The target is a carrier domain-containing protein from Pseudoalteromonas.

Target sequence: MQNSNVVKDIVLEKAQATFSGIEIDEKTDFFSVGISSLAVVNFQMEVEQALNCTVETSELMANSTLGDWVNLYQSAAQTN

Starting binder sequence: MSEEEKIREFMSEKSKKIFKKLEKLMDSEKMEKLAKFLESIANLKDSEKLKELFEKFIDELEELLEENQ

Predicted complex (target, then binder):
């Protein structure tokens, strides 16, 4: 079962791998802190592999904070 | 043509040139994700964020090409 805490833990775990050495909170836009676009794409891939679910890429790029991604993936994991 | 149309046409032409060079360096799954990323930023309603993200994206791809020379 994919509950809200499990989804959040996975997204944050993949974020640590992606943003290594960069301090970012859940409200900071990824692109404002110097993370590369390629790293953000890899981040999406890692999260979706781990959760076995998908979110539209345009939605993720329009809502490019950790908090937004957690919310989006929590919704996607529960819409079976 | 409108300013928005000029921006999108510029993005299309520039990205095609870079993607053609990159396809020999990356697998097709990663290239598809990059193409979807470009499409997603092209659909952003905030044109200043669109321009900022596109320029950042292109600069990063060009740097990647230089590292593989």
């Amino acid at each position: 079962m994919q509950n809200s805490n499990v989804v959040k833990d996975i997204v944050l775990e993949k974020a640590q791998a992606t943003f290594s050495g960069i301090e970012i909170d859940e409200k900071t836009d990824f692109f404002s802190v110097g993370i590369s676009s390629l790293a953000v794409v890899n981040f999406q891939m890692e999260v979706e592999q781990a959760l076995n679910c998908t979110v539209e890429t345009s939605e993720l790029m329009a809502n490019s904070t950790l908090g937004d991604w957690v919310n989006l993936y929590q919704s996607a994991a529960q819409t079976n | 043509m409108s300013e928005e149309e000029k921006i999108r046409e510029f993005m299309s032409e520039k990205s095609k040139k870079i993607f053609k060079k990159l396809e020999k360096l990356m697998d097709s799954e990663k290239m598809e994700k990059l193409a979807k990323f470009l499409e997603s930023i092209a659909n952003l309603k905030d044109s200043e964020k669109l321009k900022e993200l596109f320029e950042k994206f292109i600069d990063e791809l060009e740097e990647l090409l230089e590292e593989n020379q």

All structures here are computed, so read every effect on binding as a prediction, not a measurement.

Binder Glu60 lies against target Ser36 and Ser37, hydrogen bonding to Ser37's backbone and side chain. Is Glu60Ser likely to strengthen binding?

Result: No, it is predicted to weaken it. The mutant cannot be placed reliably on the target; serine is probably too short to make these bonds.

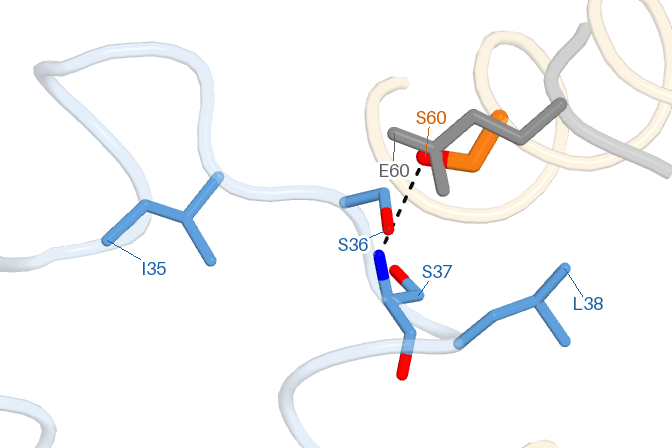
Glu60Ser near target Ser36 and Ser37, with the old side chain gray, the new one orange and target residues blue. Throughout, dashed lines are the polar contacts of just the one model drawn; some don't hold up in repeat predictions, and the text doesn't count them.

Binder Leu34 touches target Leu38 and Val41, and binder Leu53 touches target Phe31. Is binding preserved in the Leu34Ala, Leu53Phe mutant?

Result: No, predicted binding is reduced, and the docking is uncertain. Alanine may leave a gap, or phenylalanine may crowd Phe31.

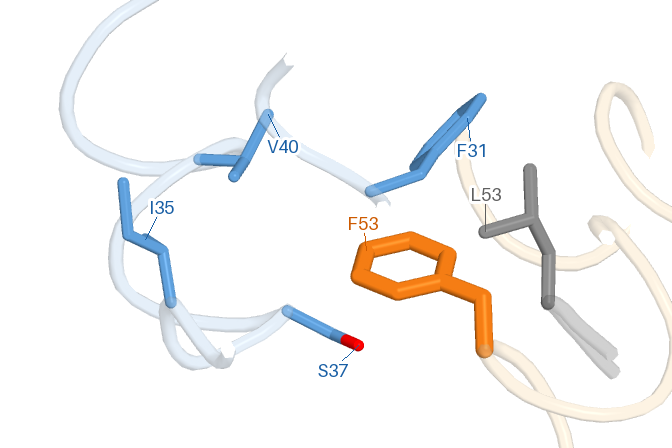
Leu53Phe near target Phe31 and Ile35.

Binder Ser40 nestles against target Thr57, Ser58 and Met61. What is the expected outcome of Ser40Asn?

Result: Probably diminished binding, with no dependable model of the complex. The space may be too tight for asparagine.

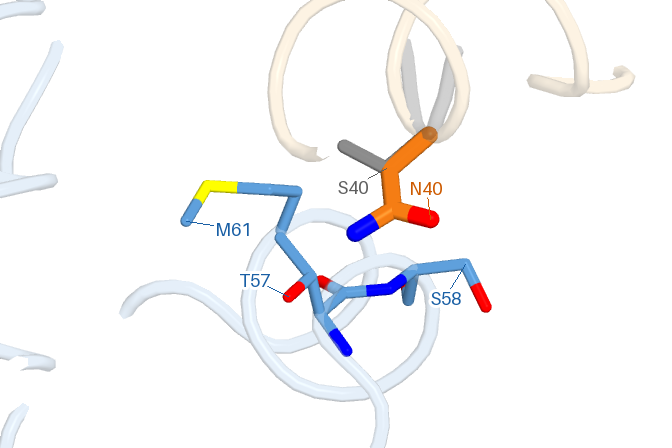
Ser40Asn overlaid on the earlier pose, with target Thr57, Ser58 and Met61.

Binder Leu53 meets target Phe31, while binder Phe57 rests on target Ser37. What consequence do Leu53Ile and Phe57Ile together have?

Result: Predicted binding becomes weaker, and the binder's placement is unclear. Both positions remain hydrophobic, which suggests that shape matters at one or both.

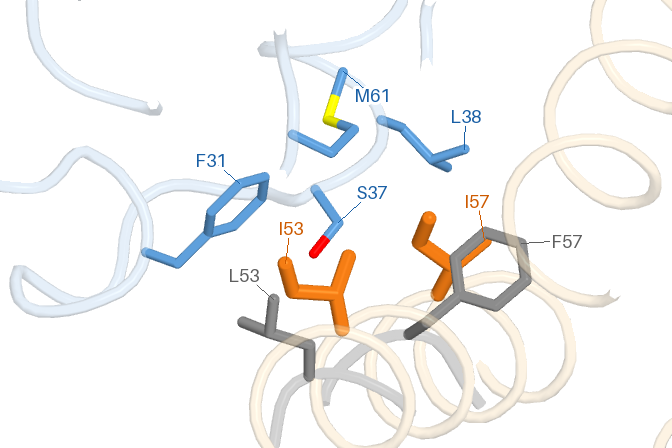
Leu53Ile and Phe57Ile near target Phe31 and Ser37.

Binder Glu29 touches target Met45, and binder Phe37 sits among target Phe31, Ser37, Val41 and Met61. Does Glu29Arg with Phe37Glu impair binding?

Result: Yes, binding is predicted to suffer, and no convincing complex emerges. Burying a charge in that largely nonpolar patch is a plausible cause, though the arginine may contribute.

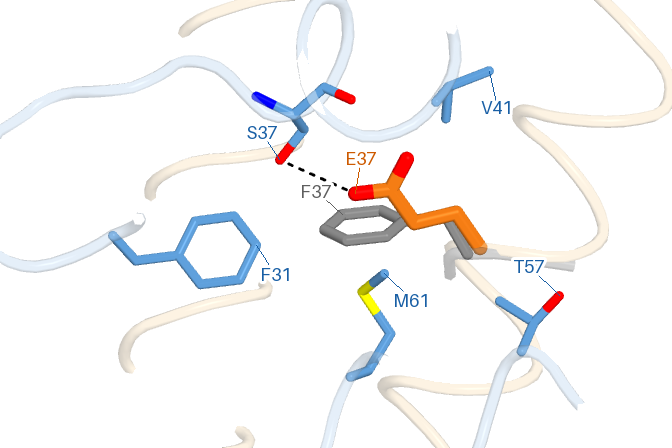
Phe37Glu near target Phe31, Val41 and Met61.

Binder Lys45, in a loop, has no lasting target contact, whereas binder Leu53 leans on target Phe31. Would you say the binder attaches better after Lys45Leu and Leu53Glu?

Result: No, it is expected to attach less well, in no well-defined position. Glutamate is probably a poor partner for Phe31, but it is not tested alone.

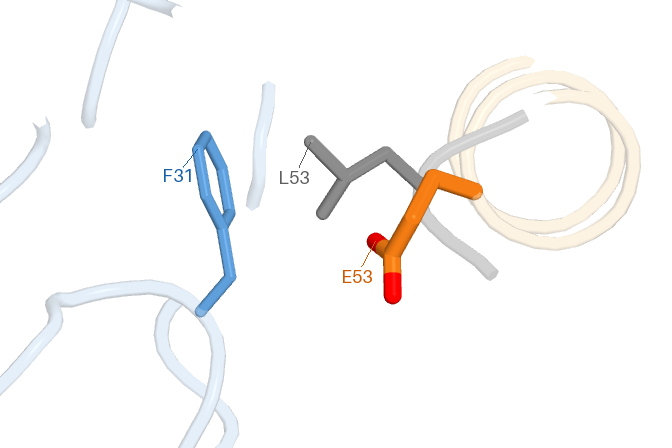
Leu53Glu beside target Phe31.

Binder Phe37 fills the patch around target Phe31, Val41 and Met61. Is Phe37Asp likely to strengthen binding?

Result: No, the prediction is weaker binding and an unreliable fit. This single change suggests that a short, charged side chain cannot replace the ring's nonpolar packing.

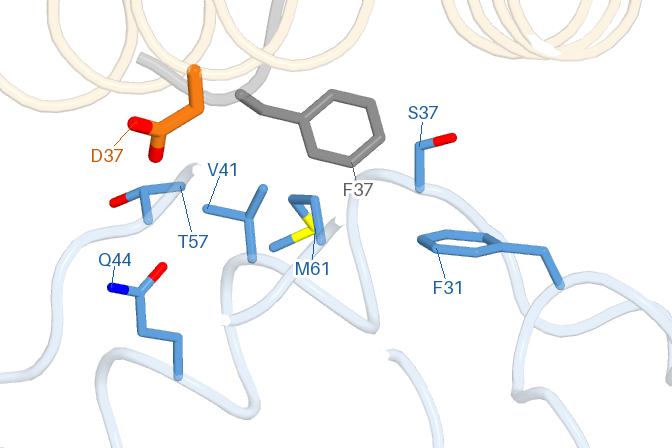
Phe37Asp overlaid on the earlier pose, with target Phe31, Val41 and Met61.

Binder Leu53 and Phe57 cover target Phe31 and Ser37, respectively. Is binding preserved with Leu53Glu and Phe57His?

Result: No, computed binding is reduced, and the arrangement is in doubt. Making both positions more polar may cost packing against the target or within the binder.

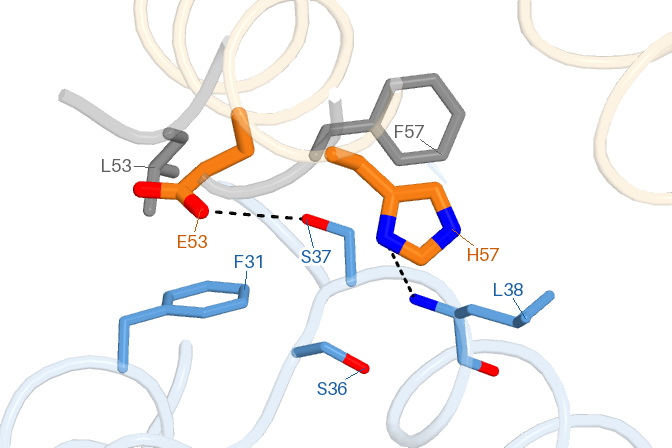
Leu53Glu and Phe57His near target Phe31 and Ser37.

Binder Leu64 only grazes target Leu38. What is the expected outcome of Leu64Asp?

Result: Probably diminished binding, without a trustworthy docking. So light a contact hardly explains this; aspartate, a poor helix former, may unsettle the binder itself.

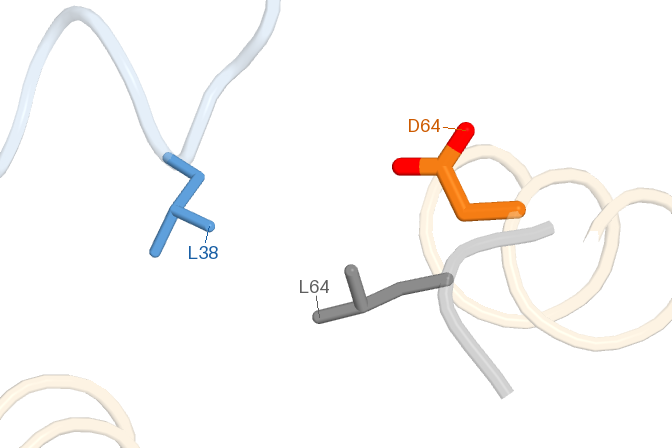
Leu64Asp beside target Leu38.

Binder Lys36 touches target Thr57, and binder Phe37 contacts target Phe31, Ser37, Val41 and Met61. What consequence do Lys36Asn and Phe37Tyr have?

Result: Predicted binding becomes stronger, making this the best design so far. Asn36 still touches Thr57, while Tyr37 keeps the ring's contacts and hydrogen bonds to target Ser37. Binder Glu60 trades its bond to that serine's side chain for one to the backbone of target Leu38, which it now also lies against. The new hydroxyl may help, but neither change can be credited alone.

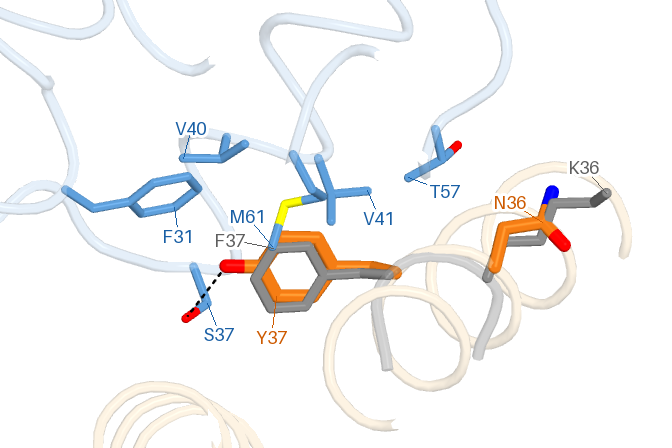
Lys36Asn and Phe37Tyr near target Ser37, Val41, Thr57 and Met61.

Binder Ile41 brushes target Met61, and binder Glu60 hydrogen bonds to the backbone of target Ser37 and Leu38. Does Ile41Val with Glu60Arg impair binding?

Result: Yes, severely, according to the prediction, and no clear binding mode remains. Backbone NH groups at the start of a helix welcome a carboxylate, so arginine is the likelier culprit, though valine may add to the loss.

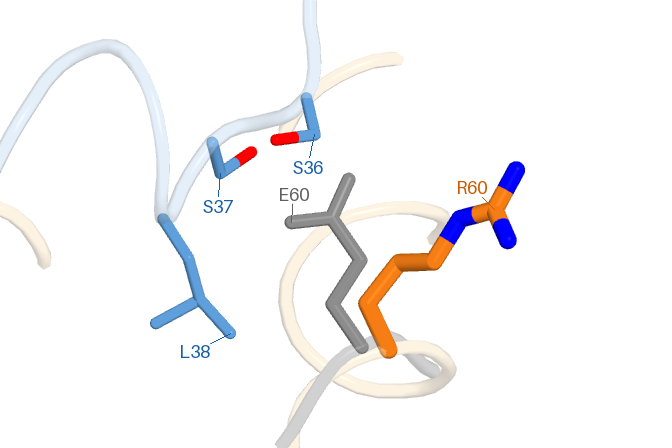
Glu60Arg overlaid on the earlier pose, with target Ser36, Ser37 and Leu38.

Binder Lys49 forms a salt bridge with target Asp29. Would you say the binder attaches better after Lys49Val?

Result: No, it is predicted to attach far less well, and its position becomes uncertain. Valine cannot pair with aspartate, and its branched shape may also strain the binder's helix.

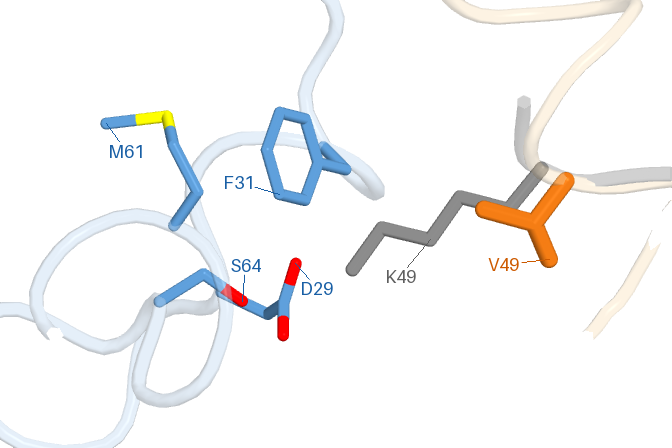
Lys49Val near target Asp29 and Ser64.

Binder Ser40 sits against target Thr57, Ser58 and Met61, and now hydrogen bonds to Ser58's backbone. Is Ser40Ala likely to strengthen binding?

Result: Yes, likely, and this mutant becomes the best design so far. Ala40 keeps the same neighbors without the hydrogen bond. Given the asparagine result, the site seems to favor a small residue, and alanine also suits a helix.

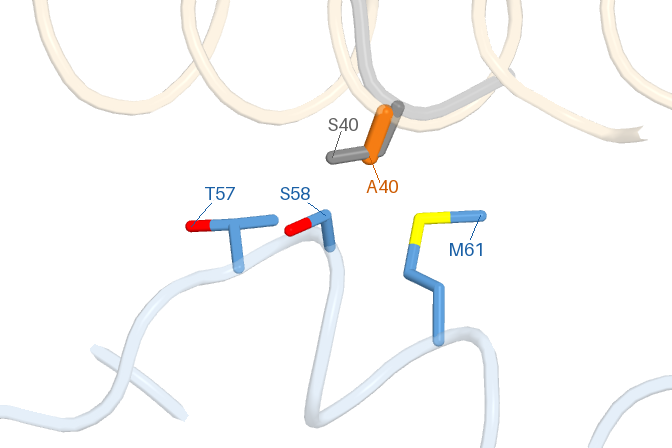
Ser40Ala against target Thr57, Ser58 and Met61.

Binder Lys33 touches target Met45 and forms a salt bridge with target Glu48; binder Asn36 touches target Thr57. Is binding preserved with Lys33Leu and Asn36Pro?

Result: No, predicted binding is greatly reduced. Leu33 reaches target Val41 and Met45, but the salt bridge is gone and Pro36 has no lasting contact. Binder Glu29 and Lys30 both leave Met45, and Lys30 loses its hydrogen bond to target Asn42. Proline may distort the helix, though the lost charge pair could also matter.

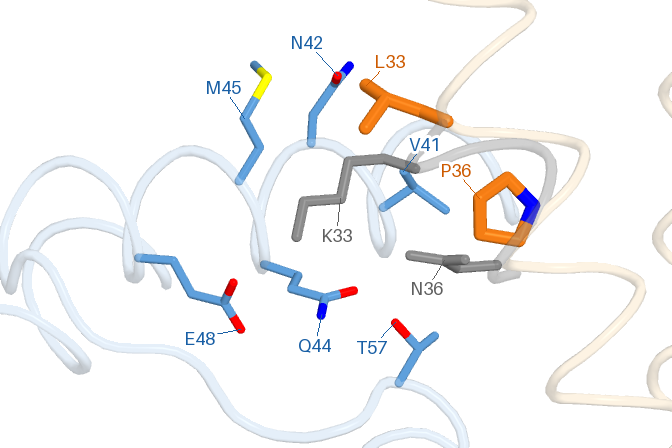
Lys33Leu and Asn36Pro near target Val41, Met45, Glu48 and Thr57.

Binder Tyr37 hydrogen bonds to target Ser37 and touches target Val40, Val41 and Met61, while binder Leu53 meets target Phe31. What is the expected outcome of Tyr37Glu with Leu53Ala?

Result: Probably much diminished binding, with no credible placement. Both changes remove nonpolar bulk, and the loss agrees with the earlier acidic residues at binder position 37.

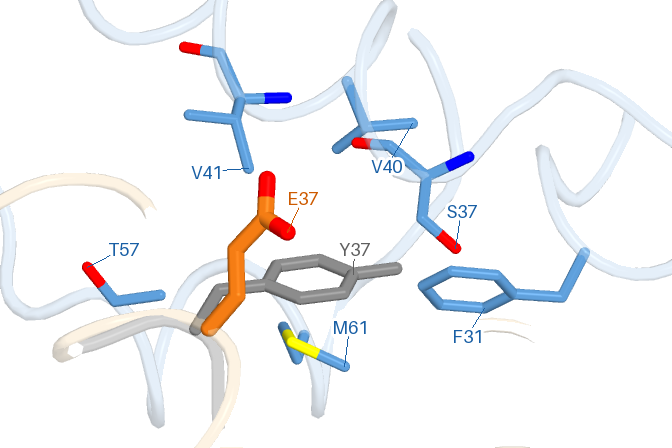
Tyr37Glu overlaid on the earlier pose, with target Ser37, Val41 and Met61.

Binder Lys56 touches target Ser36 and hydrogen bonds to the backbone of target Ile35; binder Leu64 now has no steady contact. What consequence do Lys56Leu and Leu64Tyr have?

Result: Predicted binding becomes weaker. Leu56 loses hold of the target. Binder Tyr64 and Leu61 now touch target Leu38, while binder Glu60 stops packing against it. The added contacts apparently do not offset the losses.

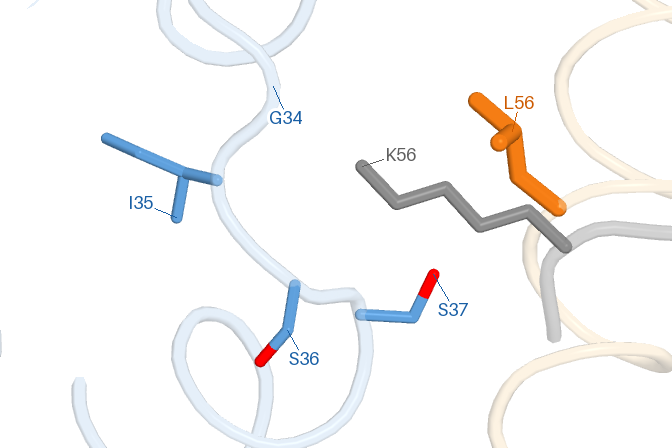
Lys56Leu near target Ile35 and Ser36.

Binder Lys33 lies on target Met45 and pairs with target Glu48, while binder Leu65 makes no regular target contact. Does Lys33Tyr with Leu65Ile impair binding?

Result: No, it improves predicted binding, and this is now the best design so far. Tyr33 spreads across target Gln44, Met45 and Glu48 and hydrogen bonds to Glu48. Binder Ile41 settles onto target Met61, while binder Glu29 leaves Met45 and binder Tyr37 leaves target Val40. Ile65 stays off the target, so tyrosine's broad ring and hydroxyl are the likelier explanation, though the changes are not separated.

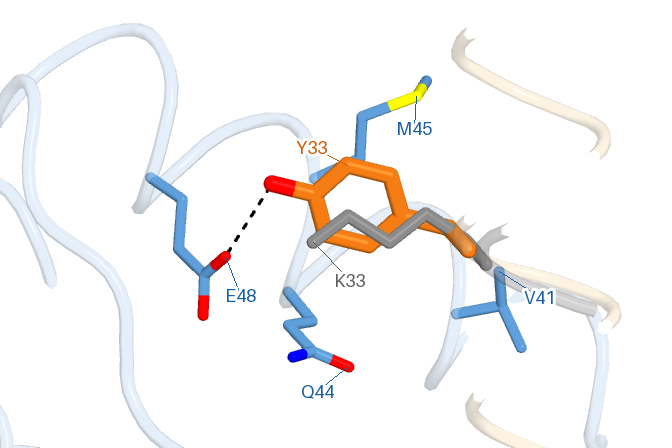
Lys33Tyr near target Gln44, Met45 and Glu48.

Binder Glu29 now hydrogen bonds to target Gln49. Would you say the binder attaches better after Glu29Leu?

Result: No, it is expected to attach about as before, and the change is not kept. Leu29 rests on target Met45 and Gln49, so packing may roughly compensate for the lost bond.

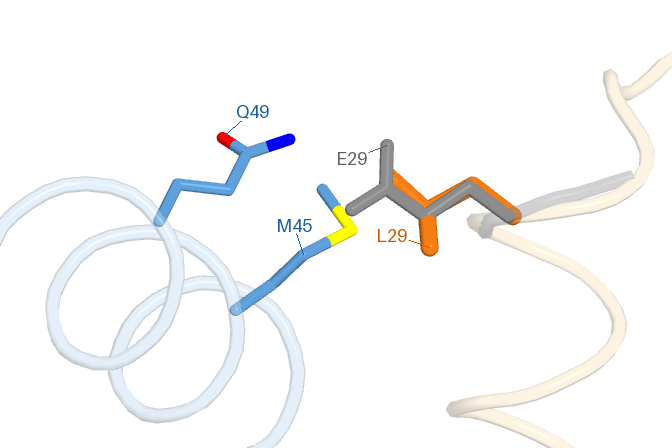
Glu29Leu near target Met45 and Gln49.

The best design overall carries Lys33Tyr, Lys36Asn, Phe37Tyr, Ser40Ala and Leu65Ile. It is predicted to bind far better than the starting binder, with a confidently modeled interface.

Final binder sequence: MSEEEKIREFMSEKSKKIFKKLEKLMDSEKMEYLANYLEAIANLKDSEKLKELFEKFIDELEELIEENQ

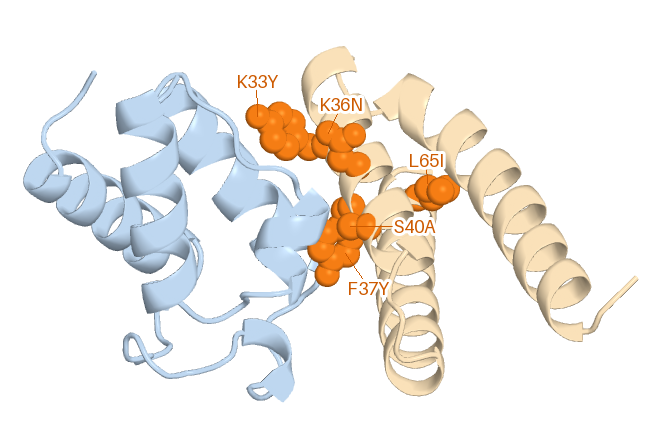
The final complex, with the target pale blue, the binder pale orange and side chains that differ from the start as orange spheres.

Against this target, the predictions favor an aromatic ring at binder position 37, over target Val41 and Met61, and a small alanine at 40, against target Thr57, Ser58 and Met61. They favor tyrosine at 33 to cover target Met45 and bond to Glu48, and glutamate at 60 for the backbone of target Ser37 and Leu38. Binder Leu34, Leu53, Phe57 and Lys56 appear worth keeping, although each is changed only in combination. Binder Lys49 also seems worth keeping, even though its salt bridge is absent from the final model. Position 29 accepts either glutamate or leucine.

The predictions disfavor acidic residues at binder positions 37 and 64, a larger side chain at 40, and serine at 60. Less certainly, they argue against glutamate at 53, arginine at 60 and proline at 36.